The target was a putative mRNA interferase YoeB from Gemmatimonadota, and its sequence may cover only one domain of the protein. The site was a largely nonpolar surface formed by helices and a neighboring strand, bordered by charged side chains.

Target sequence: MLDEFRDDLAFWIGTQPRTALRIMRLVEEILRNPYTGTGKPEPLKHEGKGRWSRRITDEHRLVYYLTSVGTFFSEARNHYSR

Starting binder, a 74-residue minibinder: QHPSGEEEEEEEEVALLAAILRARLLIHLMALAPPLIAAIAARGGEGEEEDIREAQRLLSSFSTMKRETIAAAQ

Structure prediction before any mutation:
Amino acid sequence: MLDEFRDDLAFWIGTQPRTALRIMRLVEEILRNPYTGTGKPEPLKHEGKGRWSRRITDEHRLVYYLTSVGTFFSEARNHYSR
Amino acid sequence: QHPSGEEEEEEEEVALLAAILRARLLIHLMALAPPLIAAIAARGGEGEEEDIREAQRLLSSFSTMKRETIAAAQ
């Protein structure tokens, strides 16, 4: 779990708990099967090998990447536009 | 299809690291479920009971995944 993802999840727990609930459900799905599930799993072709996203809302995506040693969650909030 | 002892030792080290990292992630997720449940309950509203039930299910699911990860690591 990366520091930014942890901070993002804490932000949602404090501001919009249903969004945090959706994020935790997406994480469960990804841990079971990183390639299929809800939120339109999509590879991020030009942002690094093994990077994927799932939609949380229209504005926010859960970004994760797959490695030989596991799945890493890097962010769960759009930090670029705000 | 197993390589030499050196390569087998490397594969075992990678598997152990993967198990440790997965267990750490699951522990962090489990720690966030109680404050999430508290936040849902504090907000109230329609669907509160169903949302709390789902958060509890997720906590149980992460706990099960953690136990399986630890058991598989040997």

The binder's first helix lay across target residues M1, L9, I13, P17 and V69, while its second followed the target helix bearing L21, M24, R25 and E28. All structures and binding outcomes here were computed, and none came from an assay.

## Design 1: R43A

The swap R43A was predicted to leave binding about the same as in the starting design, the initial running best. The binder's arginine had hydrogen-bonded to the backbone of target T15 and rested against P17. Alanine kept neither contact, suggesting that both were dispensable. The swap was not retained.

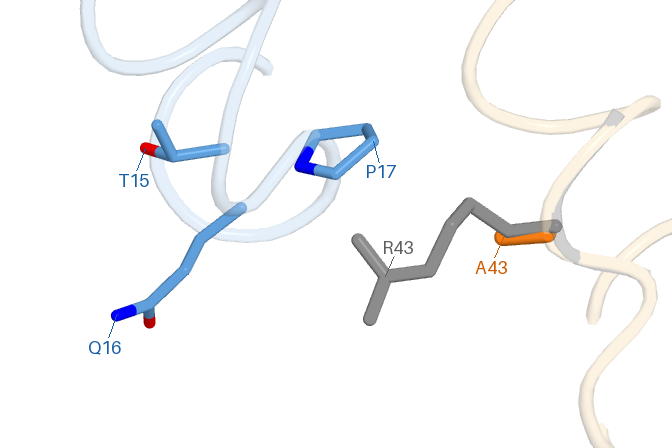
R43A near target T15, Q16 and P17, with the old side chain gray, the new one orange and target residues blue. Throughout, dashed lines are the polar contacts of just the one model drawn; the text follows the consensus of the predictions, so the two can differ.

## Design 2: L21M/L36I/F62E

Together, L21M/L36I/F62E were predicted to impair binding severely and were dropped. Binder L21 had touched target V69 and F72, binder L36 had met target I13, P17, A20 and L21, and binder F62 had covered target M24 and E28. The variant could not be placed reliably. A carboxylate beside target E28 may have been repelled, but no swap could be singled out.

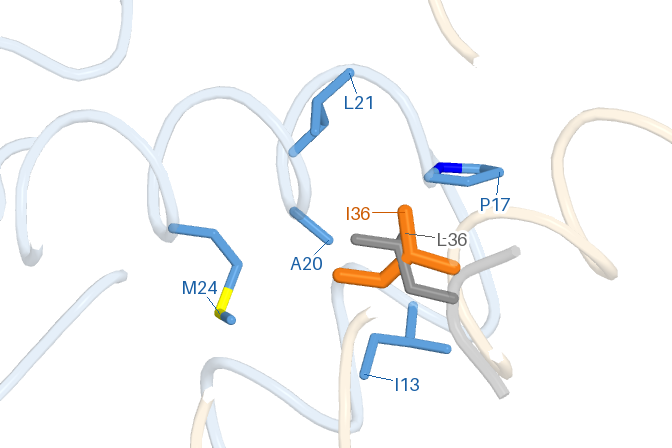
L36I with target I13, P17, A20, L21 and M24.

## Design 3: L58I

L58I was computed to be favorable and became the running best. In the binder's second helix, leucine had touched target M24, R25 and E28; isoleucine kept M24 and R25. Binder S61 now leaned on target E28, F62 reached target V27, and R22 hydrogen-bonded to the backbone of target L31, although binder L21 lost target F72. Branching nearer the backbone may have let the helices settle differently.

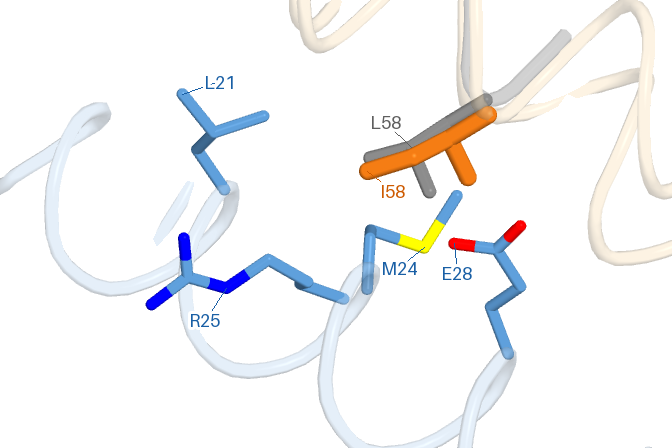
L58I with target L21, M24, R25 and E28.

## Design 4: D51S/I58D/S61W

The predicted effect of D51S/I58D/S61W was strongly negative, leaving the running best in place. Binder D51 had formed a salt bridge with target R18, I58 had lain against target M24 and R25, and S61 had hydrogen-bonded to target E28 and R32. No dependable binding arrangement emerged. A lost ion pair, a buried charge or a crowding indole could each have contributed.

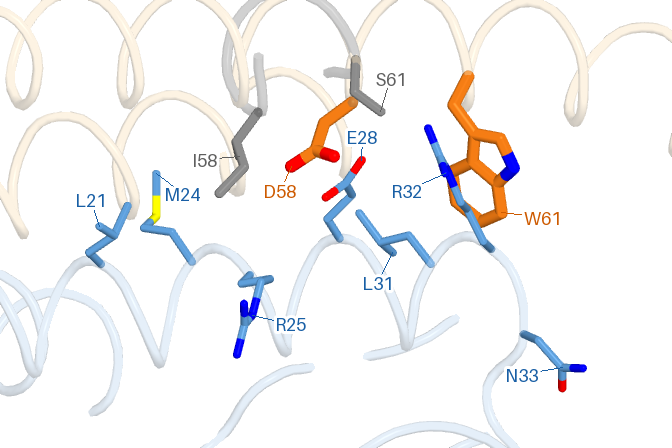
I58D and S61W laid onto the earlier design's pose, with target L21, M24, R25, E28, L31, R32 and N33.

## Design 5: E12R

E12R was computed to be neutral and was not kept. Neither side chain at this first-helix position engaged the target consistently, which probably explained why reversing the charge mattered so little.

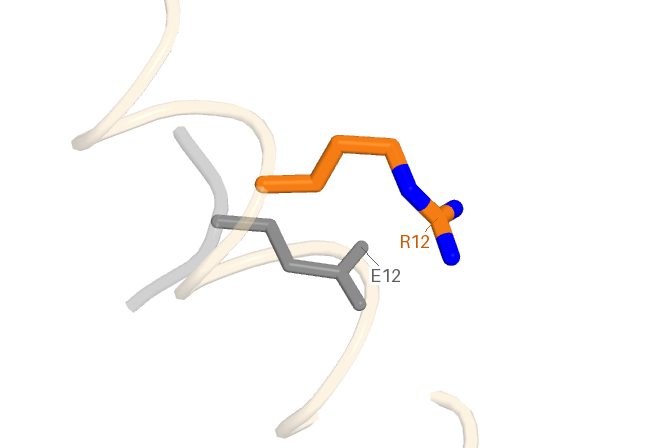
E12R, with no target residue close enough to draw.

## Design 6: L21N

The binder swap L21N was predicted to improve binding, and it joined L58I in the running best. Leucine had touched target V69, whereas asparagine hydrogen-bonded to that residue's backbone and met target F72. An amide can satisfy exposed backbone groups as a hydrocarbon cannot, a plausible source of the gain.

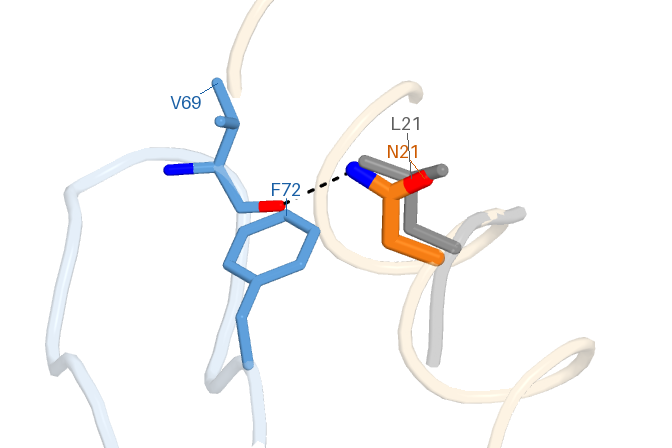
Binder L21N with target V69 and F72.

## Design 7: A33V

A33V was predicted to be harmless but no improvement, and was set aside. Both alanine and valine only grazed target M24, so the extra bulk apparently found little to fill. Elsewhere, binder R22 came against target L31.

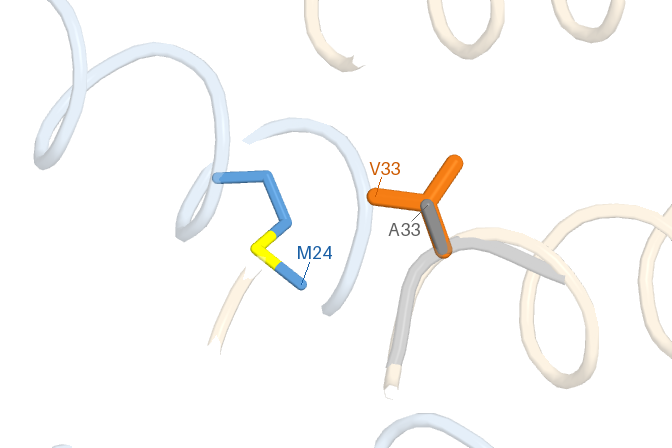
A33V beside target M24.

## Design 8: L17T

With L17T, predicted binding held steady, as did the running best. Threonine touched target V69 just as the binder's leucine had, suggesting that this contact did not require a large hydrophobic side chain.

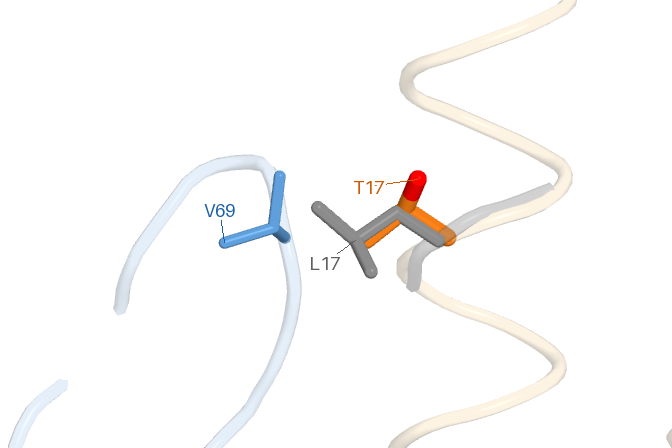
L17T beside target V69.

## Design 9: E11L/V14I/R43A

The combination E11L/V14I/R43A was computed to be neutral and went no further. Binder position 11 had no lasting contact either way, and isoleucine preserved valine's contact with target S68. Alanine at 43 again gave up target T15 and P17, consistent with a peripheral role for the arginine.

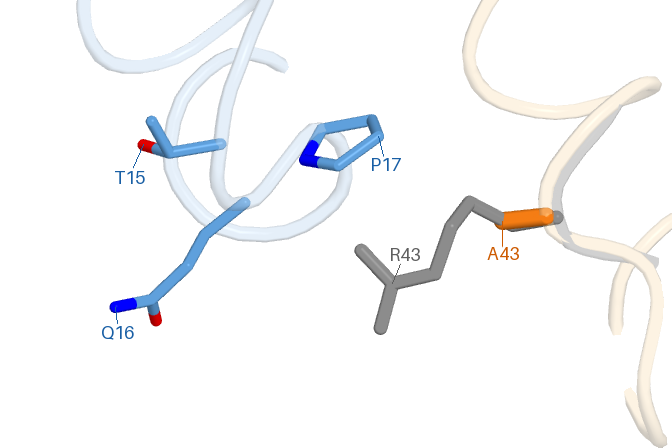
R43A with target T15, Q16 and P17.

## Design 10: E48A

E48A had a negligible predicted effect and was not adopted. Neither glutamate nor alanine, early in the binder's second helix, held on to the target. Binder R22 again came against target L31, without evident benefit.

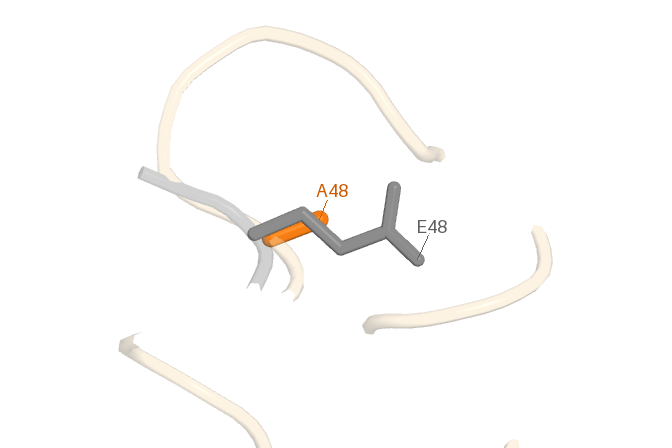
E48A, with no target residue within drawing range.

## Design 11: R43K

R43K was predicted neither to help nor to harm, so arginine stayed. Lysine, similarly long and positive, reproduced the hydrogen bond to the target T15 backbone and the contact with P17. Binder D51 also nestled against target R18.

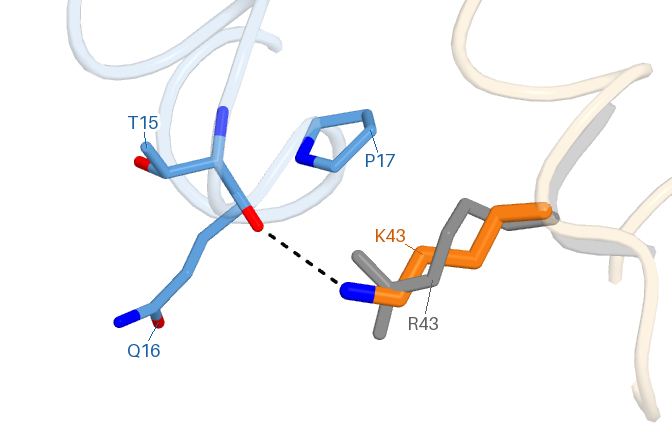
R43K with target T15, Q16 and P17.

## Design 12: A18G/L29E/E46Q

Predicted binding was essentially unchanged by A18G/L29E/E46Q, which were not carried forward. Glycine at binder 18 loosened the contact with target V69. Glutamate at 29 exchanged target M1 and M24 for F5 while keeping V27, and the backbone at binder 46 hydrogen-bonded to target R18, previously only brushed. Binder L26, H28 and L36 gained contacts while F62 lost target M24, so gains may have offset losses.

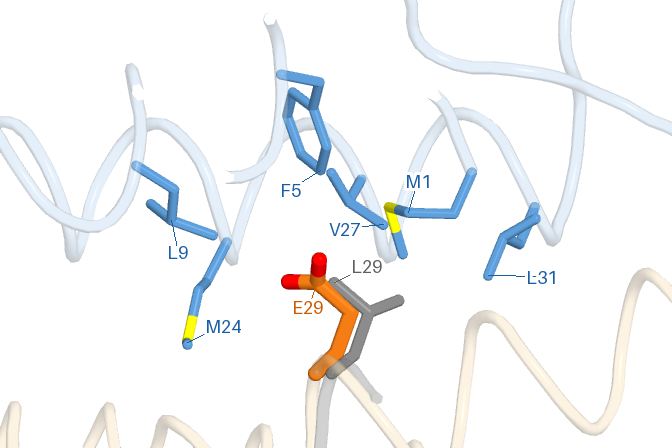
L29E with target M1, F5, L9, M24, V27 and L31.

## Design 13: A55G

A55G was computed to make little difference and was passed over. The binder's alanine had only skimmed target L21, as did glycine, so the methyl group probably contributed little. Binder I40 drew against target L21, and binder R22 against target L31.

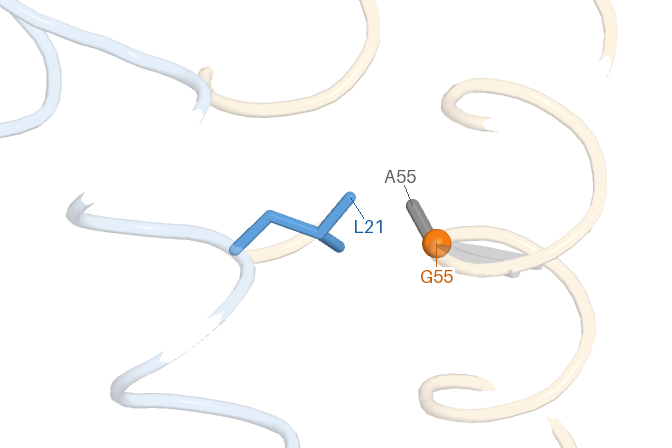
A55G beside target L21.

## Design 14: H28D/I40M/S61T

H28D/I40M/S61T was predicted to be helpful, and all three swaps entered the running best. Aspartate at binder 28 kept histidine's contact with target M1 and added a salt bridge to target R6. Methionine at 40, like isoleucine, only brushed target P17 and L21. Threonine at 61 stayed against target E28 but lost serine's hydrogen bonds to E28 and R32, and binder F62 lost target M24. The new ion pair was a plausible cause, though no swap was tested alone.

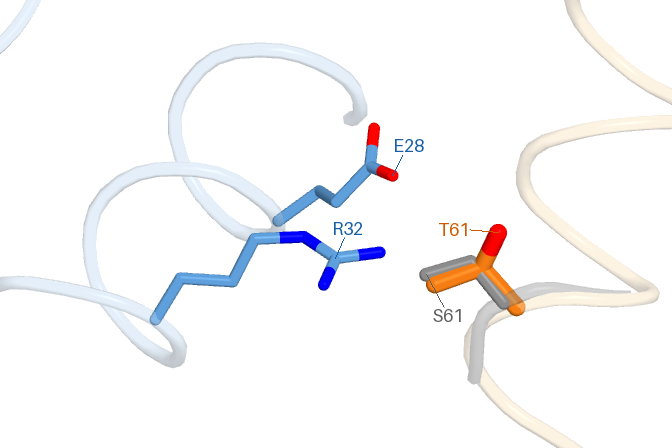
S61T with target E28 and R32.

## Design 15: L36M

The predicted effect of L36M was neutral, and leucine remained. Methionine kept target I13, A20 and L21 but traded P17 for M24. Binder M40 closed on target P17 and L21, and F62 regained target M24, while binder L29 and F62 lost target V27. The patch seemed to accommodate either hydrophobic shape.

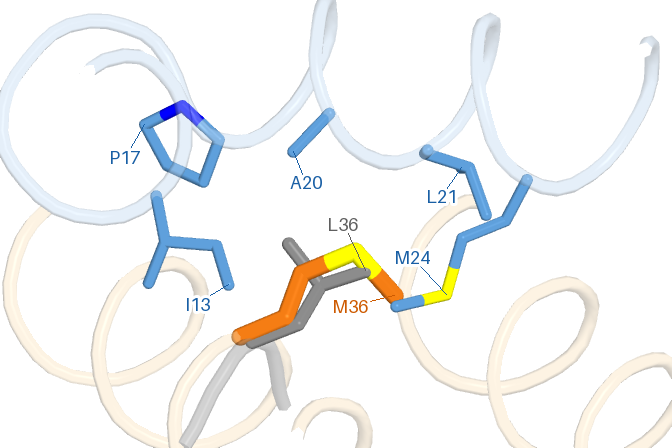
L36M with target I13, P17, A20, L21 and M24.

## Design 16: E46S

E46S left predicted binding about level and was not taken up. This binder loop residue hydrogen-bonded to target R18 through its backbone before and after, so the side chain was probably incidental.

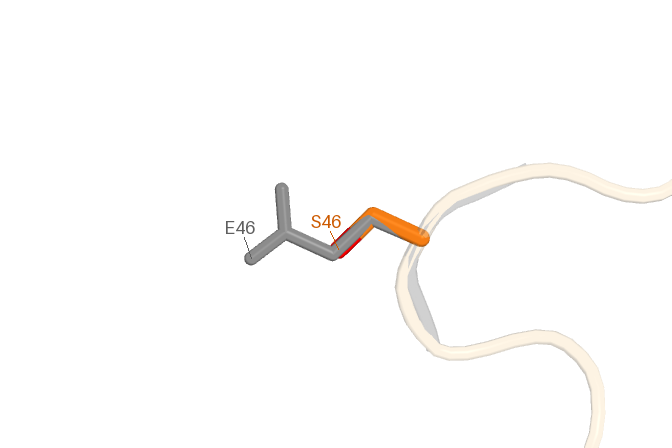
E46S, with no target residue near enough to show.

## Design 17: L17V/L36M/A39N

L17V/L36M/A39N was computed to be neither favorable nor unfavorable, and the running best stood. Valine at binder 17 kept target V69, and methionine at 36 repeated its earlier rearrangement. Asparagine at 39 retained target P17 and added a hydrogen bond to the backbone of target I13. Binder E54, however, lost its salt bridge with target R25, perhaps cancelling any gain.

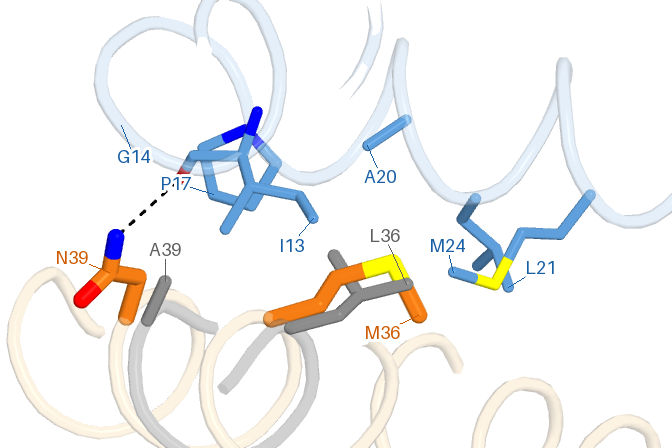
L36M and A39N with target I13, G14, P17, A20, L21 and M24.

## What the target favored

The best design overall was design 14, which carried L21N/H28D/I40M/L58I/S61T. Its interface was modelled with confidence, and it was predicted to bind far better than the start.

Final binder: QHPSGEEEEEEEEVALLAAINRARLLIDLMALAPPLIAAMAARGGEGEEEDIREAQRILSTFSTMKRETIAAAQ

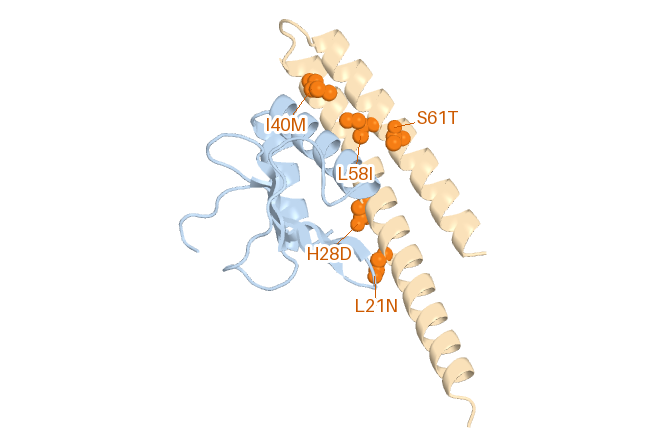
The final complex, with the target pale blue, the binder pale orange and side chains that differ from the start as orange spheres.

The predictions favored a hydrophobic center with matched polar groups around it. Binder L25, L32 and M65, never varied, covered target residues including M1, L9, I13 and L31. Leucine or methionine served at binder 36, isoleucine was preferred to leucine at 58 against target M24 and R25, and binder F62 met target V27 and E28.

Around that center, the predictions favored asparagine at binder 21, bonding to the backbone of target V69. The best design also paired binder D28, D51 and E54 with target R6, R18 and R25, respectively, and binder R57 with target E28, though none of these pairs was tested alone. Binder positions 12, 17, 33, 43, 46, 48 and 55 tolerated the swaps tried without predicted gain.

The combinations to avoid were those that put an acid at binder 58 or 62, facing target M24 and near E28. Both were predicted to be very harmful, although their accompanying swaps, including tryptophan at 61 and the removal of binder D51, may have shared the blame.